Mutating a minibinder against a Helicobacter mRNA interferase

Target, a Helicobacter mRNA interferase: MIAKKYTPDLGDVVSLDFIPSEETNTSEANPQEAKDIKPKQRLAVVLSPITYNKASGLCVCVPITSQIRDYPFEVPITLKTKMMILADQIKSVDFAQRNATPITKIHISKIYQIKKLLASLLGLQFALN

Starting minibinder: MKFSKKTAEKLAAAIILLYFDEFVKKNGEVSKKDIIKFLRLLAKRFPKFRKTFNKFIKKVKKN

The two are predicted to dock like this:
């Protein structure tokens, strides 16, 4: 019968539903935003392997933004337009709860770039403490 | 210990990513029980992130 379900895999670019309570951005109520009923979508790159994702129901990912900030943890990517992967905004998400939908797959060289930045982030945080 | 909740979650996610390959069994067989064991080992290895890894374990059990 129907057994189709998507499990994110390493290198997938996915669309995720926005969940404000899991984001610690300034989510102070904005009446103008309350008028938008349509769920907002976010793009992200999956960094965890499918074996982890399938068994856990979670995936580790980093967001993609169209805003270019000249920021050390940005990794450039071209989808339809030039965008930036924010390597330091890594998080673990419930991909079924976020309705993860596959968009495309990125080149492995970008995965290596992201992982190098994450290793540097961990070294910096541990050294400062 | 000066990690905000947001920063602790970011670093714990990065730790998962960087250490999972070391944990993976050679035939690629990984169950939910294995993931929980892995996260418990990380909580022991990185006690500063114990609360965050315990939060991830609870999420895994719910899935």

All structures here are computer models, and every binding effect is predicted from them rather than measured.

1. How does the binder mutant Ile16Thr/Ser31Asn compare with the starting design? Result: It comes out ahead in the prediction and becomes the current lead. In binder helix 1, the smaller, more polar Thr16 rests against target Tyr52 as isoleucine does, while loop residue 31 still only grazes target Ala55. Binder Leu17 gains target Ser48 and Val60, and binder Asn63 gains target Ser56. Closer seating may explain the improvement, but neither mutation can be credited alone.

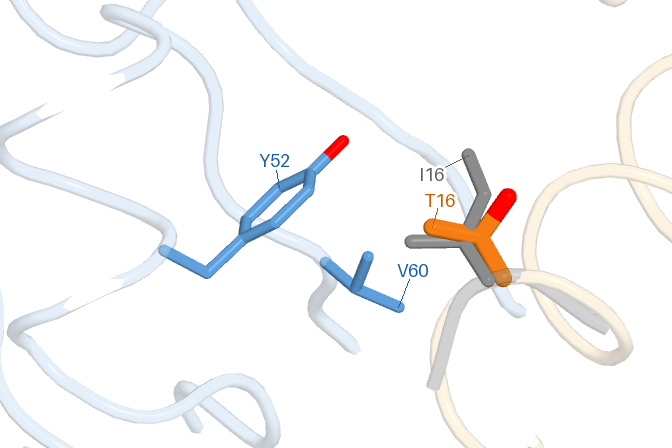
Ile16Thr beside target Tyr52 and Val60, with the old side chain gray, the new one orange and target residues blue. Dashes in these pictures mark polar contacts in a single prediction; only those that persist from model to model count as bonds in the text.

2. What does Glu22Gln/Lys32Phe do to the current lead? Result: The modelled interaction gets far weaker, and the mutant is dropped. In the lead, Glu22 of helix 1 has no lasting target contact, and Lys32 of helix 2 just brushes target Ala55. The mutant cannot be placed reliably on the target, so contacts do not explain the loss.

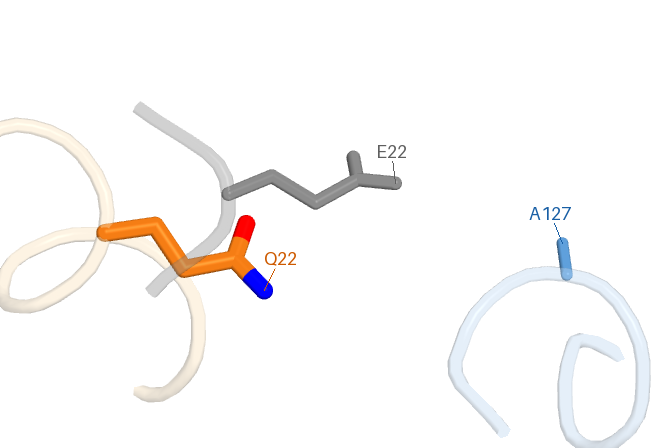
Glu22Gln near target Ala127, overlaid on the earlier design's pose.

3. How does Leu11Glu/Ala14Met, in binder helix 1, fare? Result: It underperforms in silico and is not kept. Leu11 lies against target Leu122, which Glu11 hardly reaches. Met14 keeps alanine's partners, target Ile90 and Leu122, and adds Leu118 and Leu121. A carboxylate beside leucines may be unfavorable, or methionine may crowd a space suited to alanine.

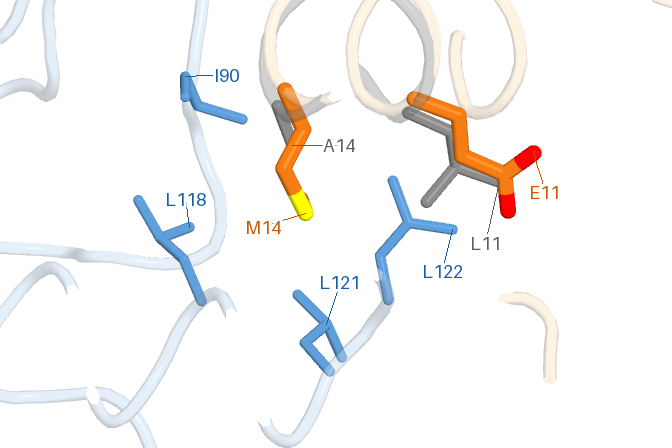
Leu11Glu/Ala14Met with target Ile90, Leu118, Leu121 and Leu122.

4. What follows from Lys32Arg/Ile35Met in binder helix 2? Result: The mutant is predicted to bind much more weakly, so the current lead stands. Arg32 keeps the positive charge and the faint contact with target Ala55. Ile35 fits against target Tyr52, Ala55 and Ser56, whereas Met35 loses Ala55. Branched isoleucine may suit this surface better than flexible methionine, though so small a contact change hardly explains so large a loss.

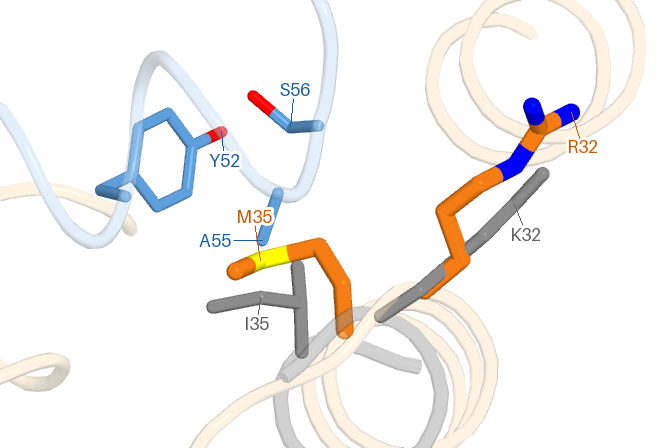
Lys32Arg/Ile35Met with target Tyr52, Ala55 and Ser56.

5. Where does Leu18Met/Phe56His land? Result: It comes out about level in the prediction and is not adopted. Met18 in helix 1 meets target Leu122 as leucine does. In helix 3, Phe56 leans on target Ser92, while His56 only skims Ser92 and Leu58. Binder Leu11 also loses target Leu122, and binder Leu17 loses target Val60 and Lys115, without evident cost.

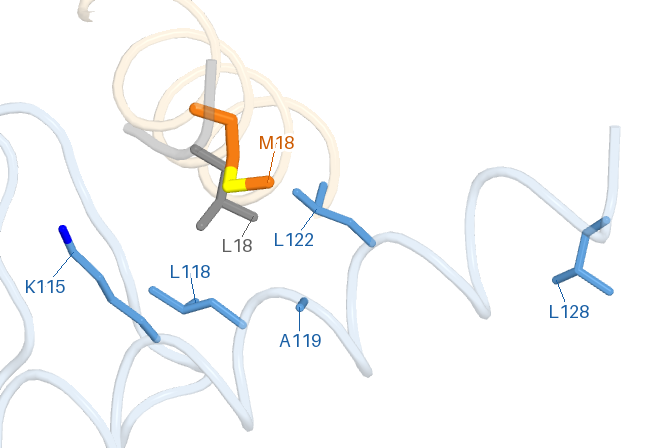
Leu18Met among target Lys115, Leu118, Ala119 and Leu122.

6. What is the effect of Lys10Arg/Lys48Glu? Result: This mutant is predicted to bind more tightly and becomes the current lead. In helix 1, Arg10 gives up lysine's hydrogen bond to target Gln89 but lies against both Gln89 and Ile90. Binder loop residue 48 goes from no stable contact to grazing target Phe126, and binder Asn63 loses target Ser56. Arginine's broader surface or the charge reversal could be responsible.

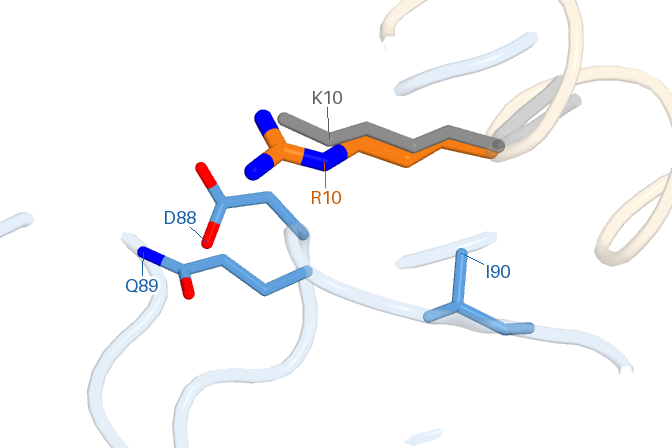
Lys10Arg beside target Asp88, Gln89 and Ile90.

7. What happens with Leu17Trp/Leu18Val in binder helix 1? Result: It falls far behind in the prediction and is discarded. Trp17 keeps target Leu47, Val60 and Lys115, trades Ser48 for Ile114 and Leu118, and hydrogen-bonds to the Leu47 backbone. Val18 loses leucine's contacts with target Leu118 and Ala119. Binder Leu11 also loses target Leu121, and binder Ala14 and Ile15 lose target Leu122, suggesting that the pair unseats the helix.

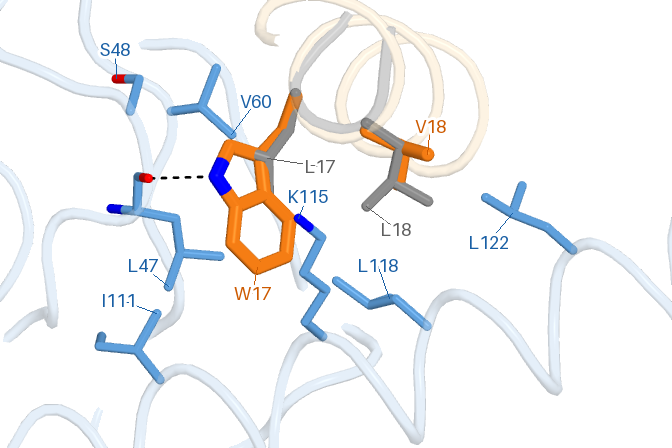
Leu17Trp/Leu18Val with target Leu47, Val60, Lys115, Leu118 and Leu122.

8. How does Phe20Met/Lys59Tyr compare with the current lead? Result: The modelled interaction gets weaker, and the lead is unchanged. Met20 in helix 1 retains target Pro49 and Tyr52 and adds Ser48. Tyr59 in helix 3 contacts target Leu58 as lysine does. Losing an aromatic ring against proline and tyrosine is a plausible cost, but Tyr59 could also be the cause.

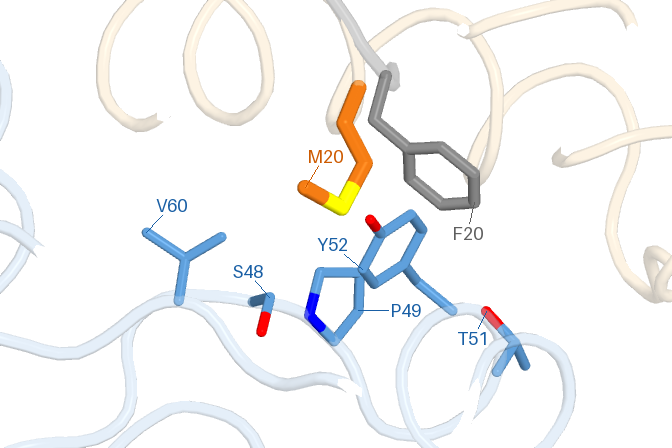
Phe20Met near target Ser48, Pro49 and Tyr52.

9. What does Leu17Val/Glu48Ile do? Result: It performs about the same in silico and is not carried forward. The shorter Val17 holds target Leu47 and Val60 but loses Ser48 and Lys115, while Ile48 gives up the faint contact with target Phe126. Binder Ala14 swaps target Leu122 for Leu118, and binder Phe38 gains target Tyr52, perhaps offsetting the losses.

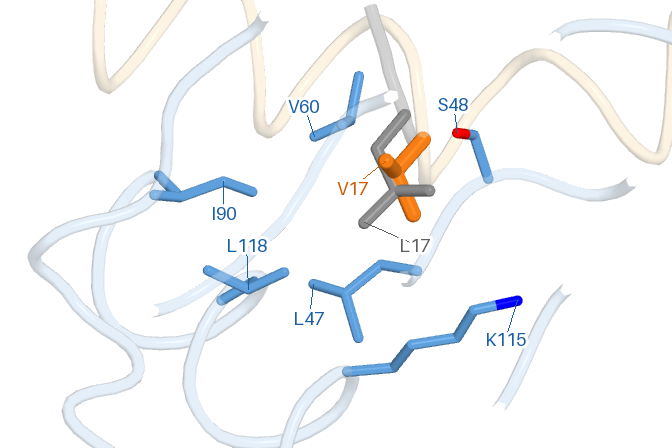
Leu17Val with target Leu47, Ser48, Val60 and Lys115.

10. How does Arg10His/Lys59Glu perform? Result: Predicted binding is essentially unchanged, and the current lead stays. His10 remains against target Gln89 and replaces arginine's packing against target Ile90 with a hydrogen bond to that residue's backbone. Glu59 still meets target Leu58, which suggests that this contact does not depend on charge.

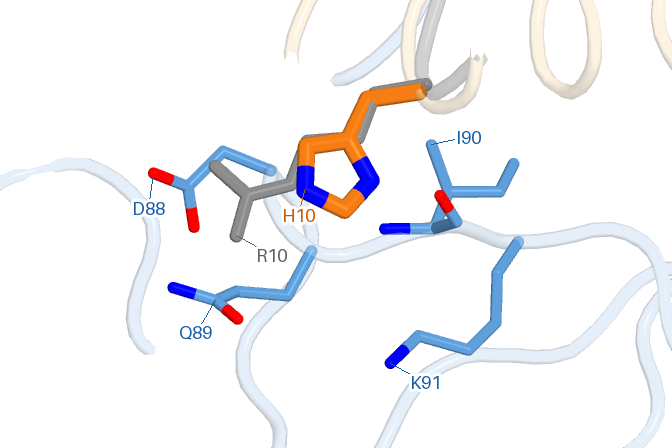
Arg10His beside target Asp88, Gln89, Ile90 and Lys91.

11. What comes of Leu18Ile/Lys32Leu/Phe46Leu? Result: The mutant underperforms heavily in silico and is set aside. In the lead, Leu18 sits against target Leu118 and Ala119, Lys32 grazes target Ala55, and loop residue Phe46 meets target Phe126. No dependable binding arrangement emerges for the mutant. Altered branching, a lost charge and a lost aromatic ring are all possible causes.

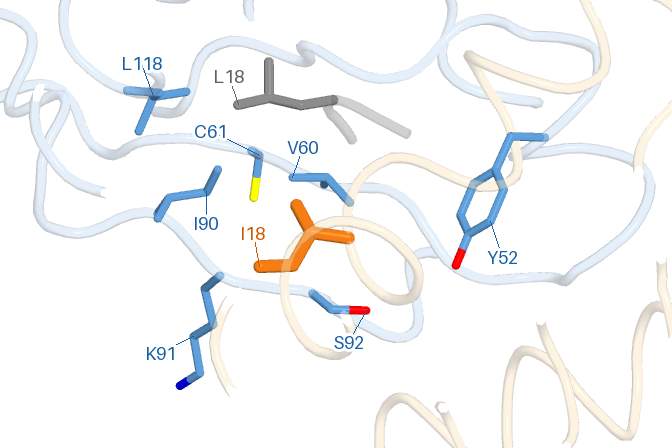
Leu18Ile overlaid on the earlier design's pose, with target Tyr52, Val60, Ile90 and Leu118.

12. Where does Met1Val/Phe56Leu/Lys59Tyr stand? Result: It comes out behind in the prediction, leaving the current lead in place. At the binder's N-terminus, Val1 keeps target Asn129. Leu56 contacts target Leu58 instead of Ser92, Tyr59 stays on target Leu58, and binder Leu17 loses target Val60. Lys59Tyr also appears in mutant 8, which casts suspicion on it without isolating it.

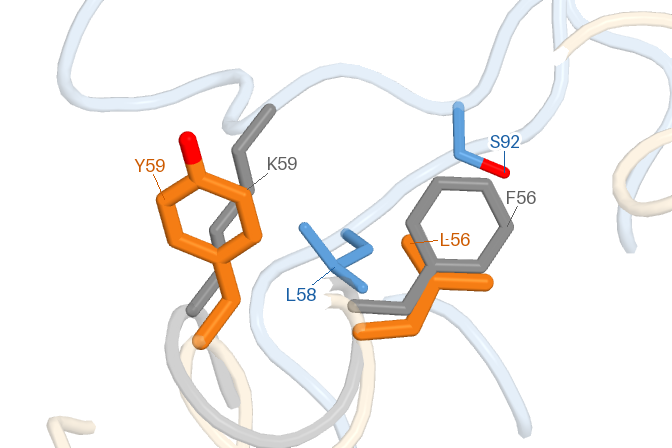
Phe56Leu/Lys59Tyr with target Leu58 and Ser92.

13. What is the outcome of Leu11Tyr/Leu17Ile/Val60Tyr in the binder? Result: Predicted binding is far weaker, and none of the mutations is kept. Tyr11 retains target Leu122 but loses Leu121 and Gln125, and Ile17 loses target Lys115. In helix 3, Tyr60 keeps target Ser56 and Leu58 and adds packing and a hydrogen bond with Tyr52. However, binder Ile35 loses target Ala55 and Ser56, and binder Ala13 loses target Lys91. The bulky rings may displace their neighbors.

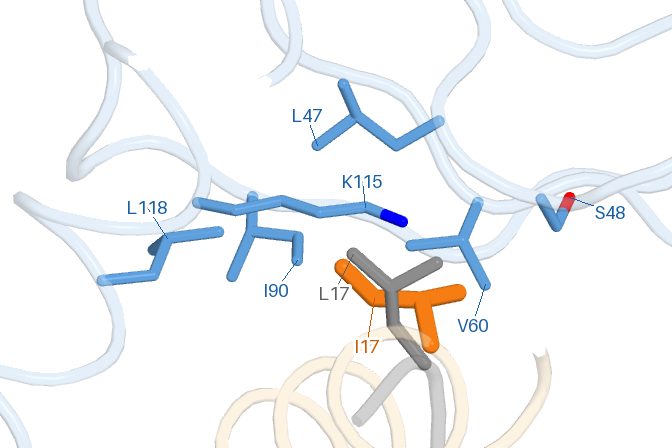
Leu17Ile among target Leu47, Ser48, Val60 and Lys115.

14. How does the current lead respond to Ala14Lys/Phe49Tyr? Result: The modelled interaction gets much weaker, so the mutant is dropped. In the lead, Ala14 nestles against target Ile90 and Leu122, and loop residue Phe49 meets target Phe126. The mutant's placement is uncertain. Burying a long, charged lysine among nonpolar side chains is a likely problem, although tyrosine's added hydroxyl may contribute.

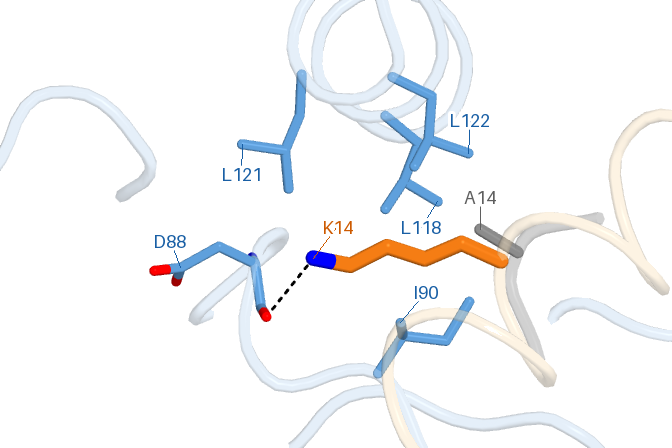
Ala14Lys with target Ile90, Leu118, Leu121 and Leu122.

15. What does Phe20Tyr/Asn31His bring? Result: It roughly ties with the current lead in the prediction and is not adopted. Tyr20 preserves the ring's contacts with target Pro49 and Tyr52, adding hydrogen bonds to target Thr51 and the Tyr52 backbone. His31, like asparagine, only brushes target Ala55. The new bonds may simply repay the cost of removing water from polar groups.

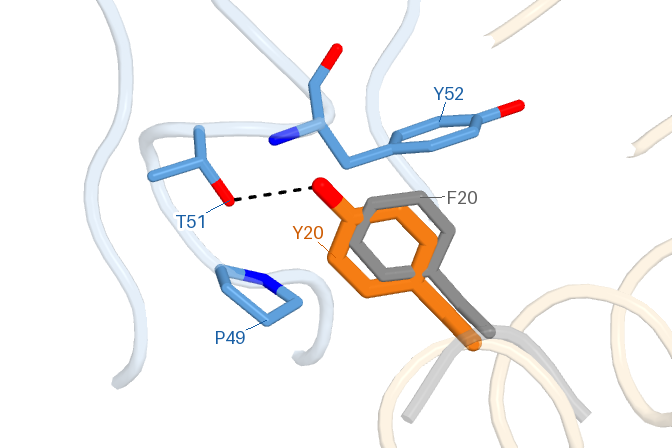
Phe20Tyr beside target Pro49, Thr51 and Tyr52.

16. How does Ile15Tyr/Phe20Asn, in binder helix 1, turn out? Result: It is predicted to bind far more weakly and is discarded. The lead sets Ile15 against target Leu122 and its Phe20 against target Pro49 and Tyr52, while the mutant has no trustworthy placement. Small, polar asparagine probably cannot replace the ring's packing, and Tyr15 may be too bulky.

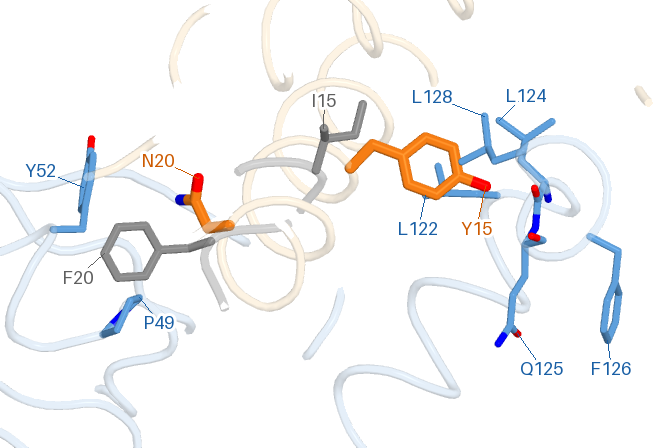
Ile15Tyr/Phe20Asn with target Pro49, Tyr52, Leu122 and Phe126.

17. What happens with Leu11Tyr/Phe20Glu/Asn63Phe? Result: This mutant comes out far behind in the prediction, and the current lead holds. Its position on the target is unresolved. In the lead, Leu11 contacts target Leu121, Leu122 and Gln125, Phe20 covers target Pro49 and Tyr52, and C-terminal Asn63 touches target Gly57 and hydrogen-bonds to target Asp94. Phenylalanine's side chain cannot make that bond, and bulk at 11 or charge at 20 may also hurt.

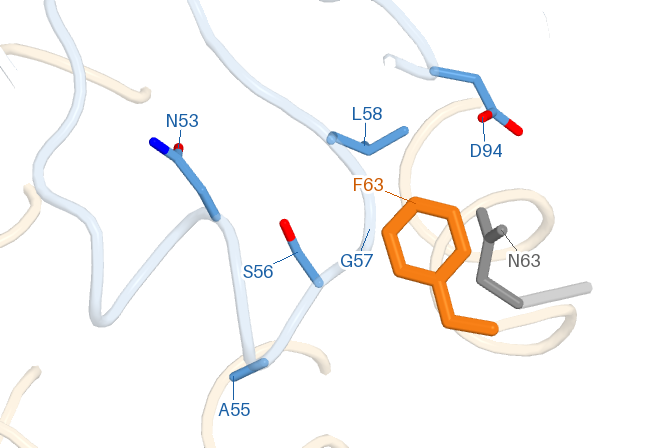
Asn63Phe overlaid on the earlier design's pose, near target Ser56, Gly57 and Asp94.

18. How does Tyr19Ser/Glu29Lys/Lys59Glu fare? Result: It outperforms the current lead in silico and replaces it. Binder positions 19, in helix 1, and 29, in a loop, have no lasting target contact before or after. Glu59 keeps target Leu58, and binder Phe38 gains target Tyr52. Lys59Glu and the Phe38 contact each also occur in a mutant that only ties, so the contacts leave the gain unexplained. An indirect effect on helix packing or charge balance is possible.

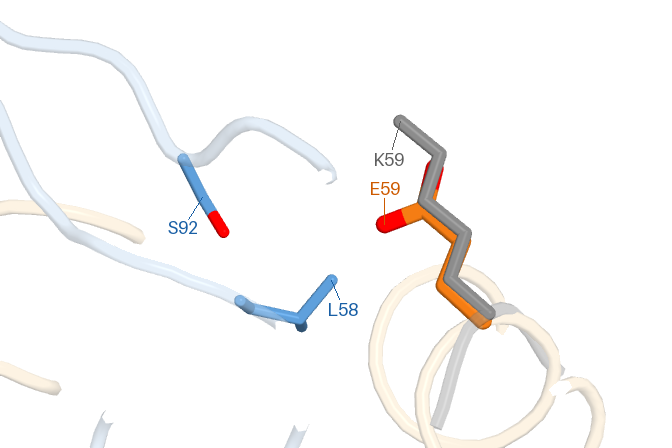
Lys59Glu with target Leu58 and Ser92.

Mutant 18 is the best design overall. It carries Lys10Arg/Ile16Thr/Tyr19Ser/Glu29Lys/Ser31Asn/Lys48Glu/Lys59Glu and is predicted to bind far more tightly than the starting design, through a confidently modelled interface.

Final minibinder: MKFSKKTAERLAAAITLLSFDEFVKKNGKVNKKDIIKFLRLLAKRFPEFRKTFNKFIKEVKKN

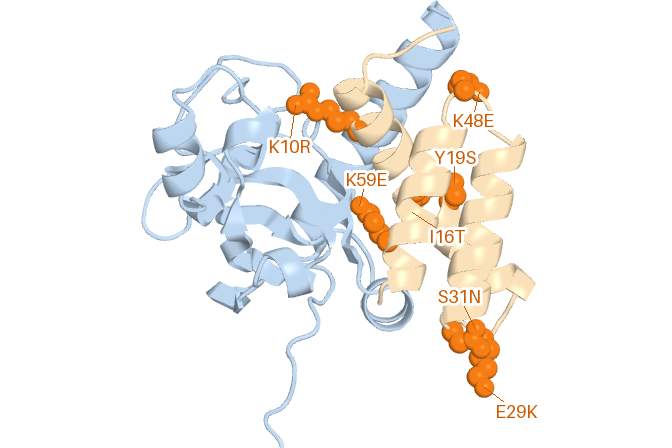
The final complex, with the target pale blue, the binder pale orange and side chains that differ from the start as orange spheres.

For this target, the predictions favor a mostly nonpolar face on binder helix 1. Leu11, Ala13, Ala14, Ile15 and Leu18 cover target Ile90, Lys91 and the helical stretch from Lys115 to Gln125. Binder position 17 suits an aliphatic side chain, leucine or valine, against target Leu47 and Val60. Position 20 suits an aromatic one, phenylalanine or tyrosine, against target Pro49 and Tyr52. Arginine or histidine serves at position 10, beside target Gln89.

Around this core, the favored design surrounds target Tyr52 with binder Thr16, Ile35 and Phe38, and meets target Phe126 with binder Phe46 and Phe49. Binder Phe56, Glu59 and Val60 cover target Ser92, Leu58 and Ser56, while binder Asn63 hydrogen-bonds to target Asp94.

The predictions disfavor mutants with charge at binder positions 11, 14 or 20, a larger residue at 14, no ring at 20, or bulky aromatics at 11, 15, 17, 59 or 60. Every mutant replacing binder Lys32 also falls far behind, despite its slight contact. Because mutations always come in groups, these preferences are inferences. The predicted gains come from placing polar or charged residues around a preserved nonpolar core, and extra contacts or hydrogen bonds alone do not guarantee one.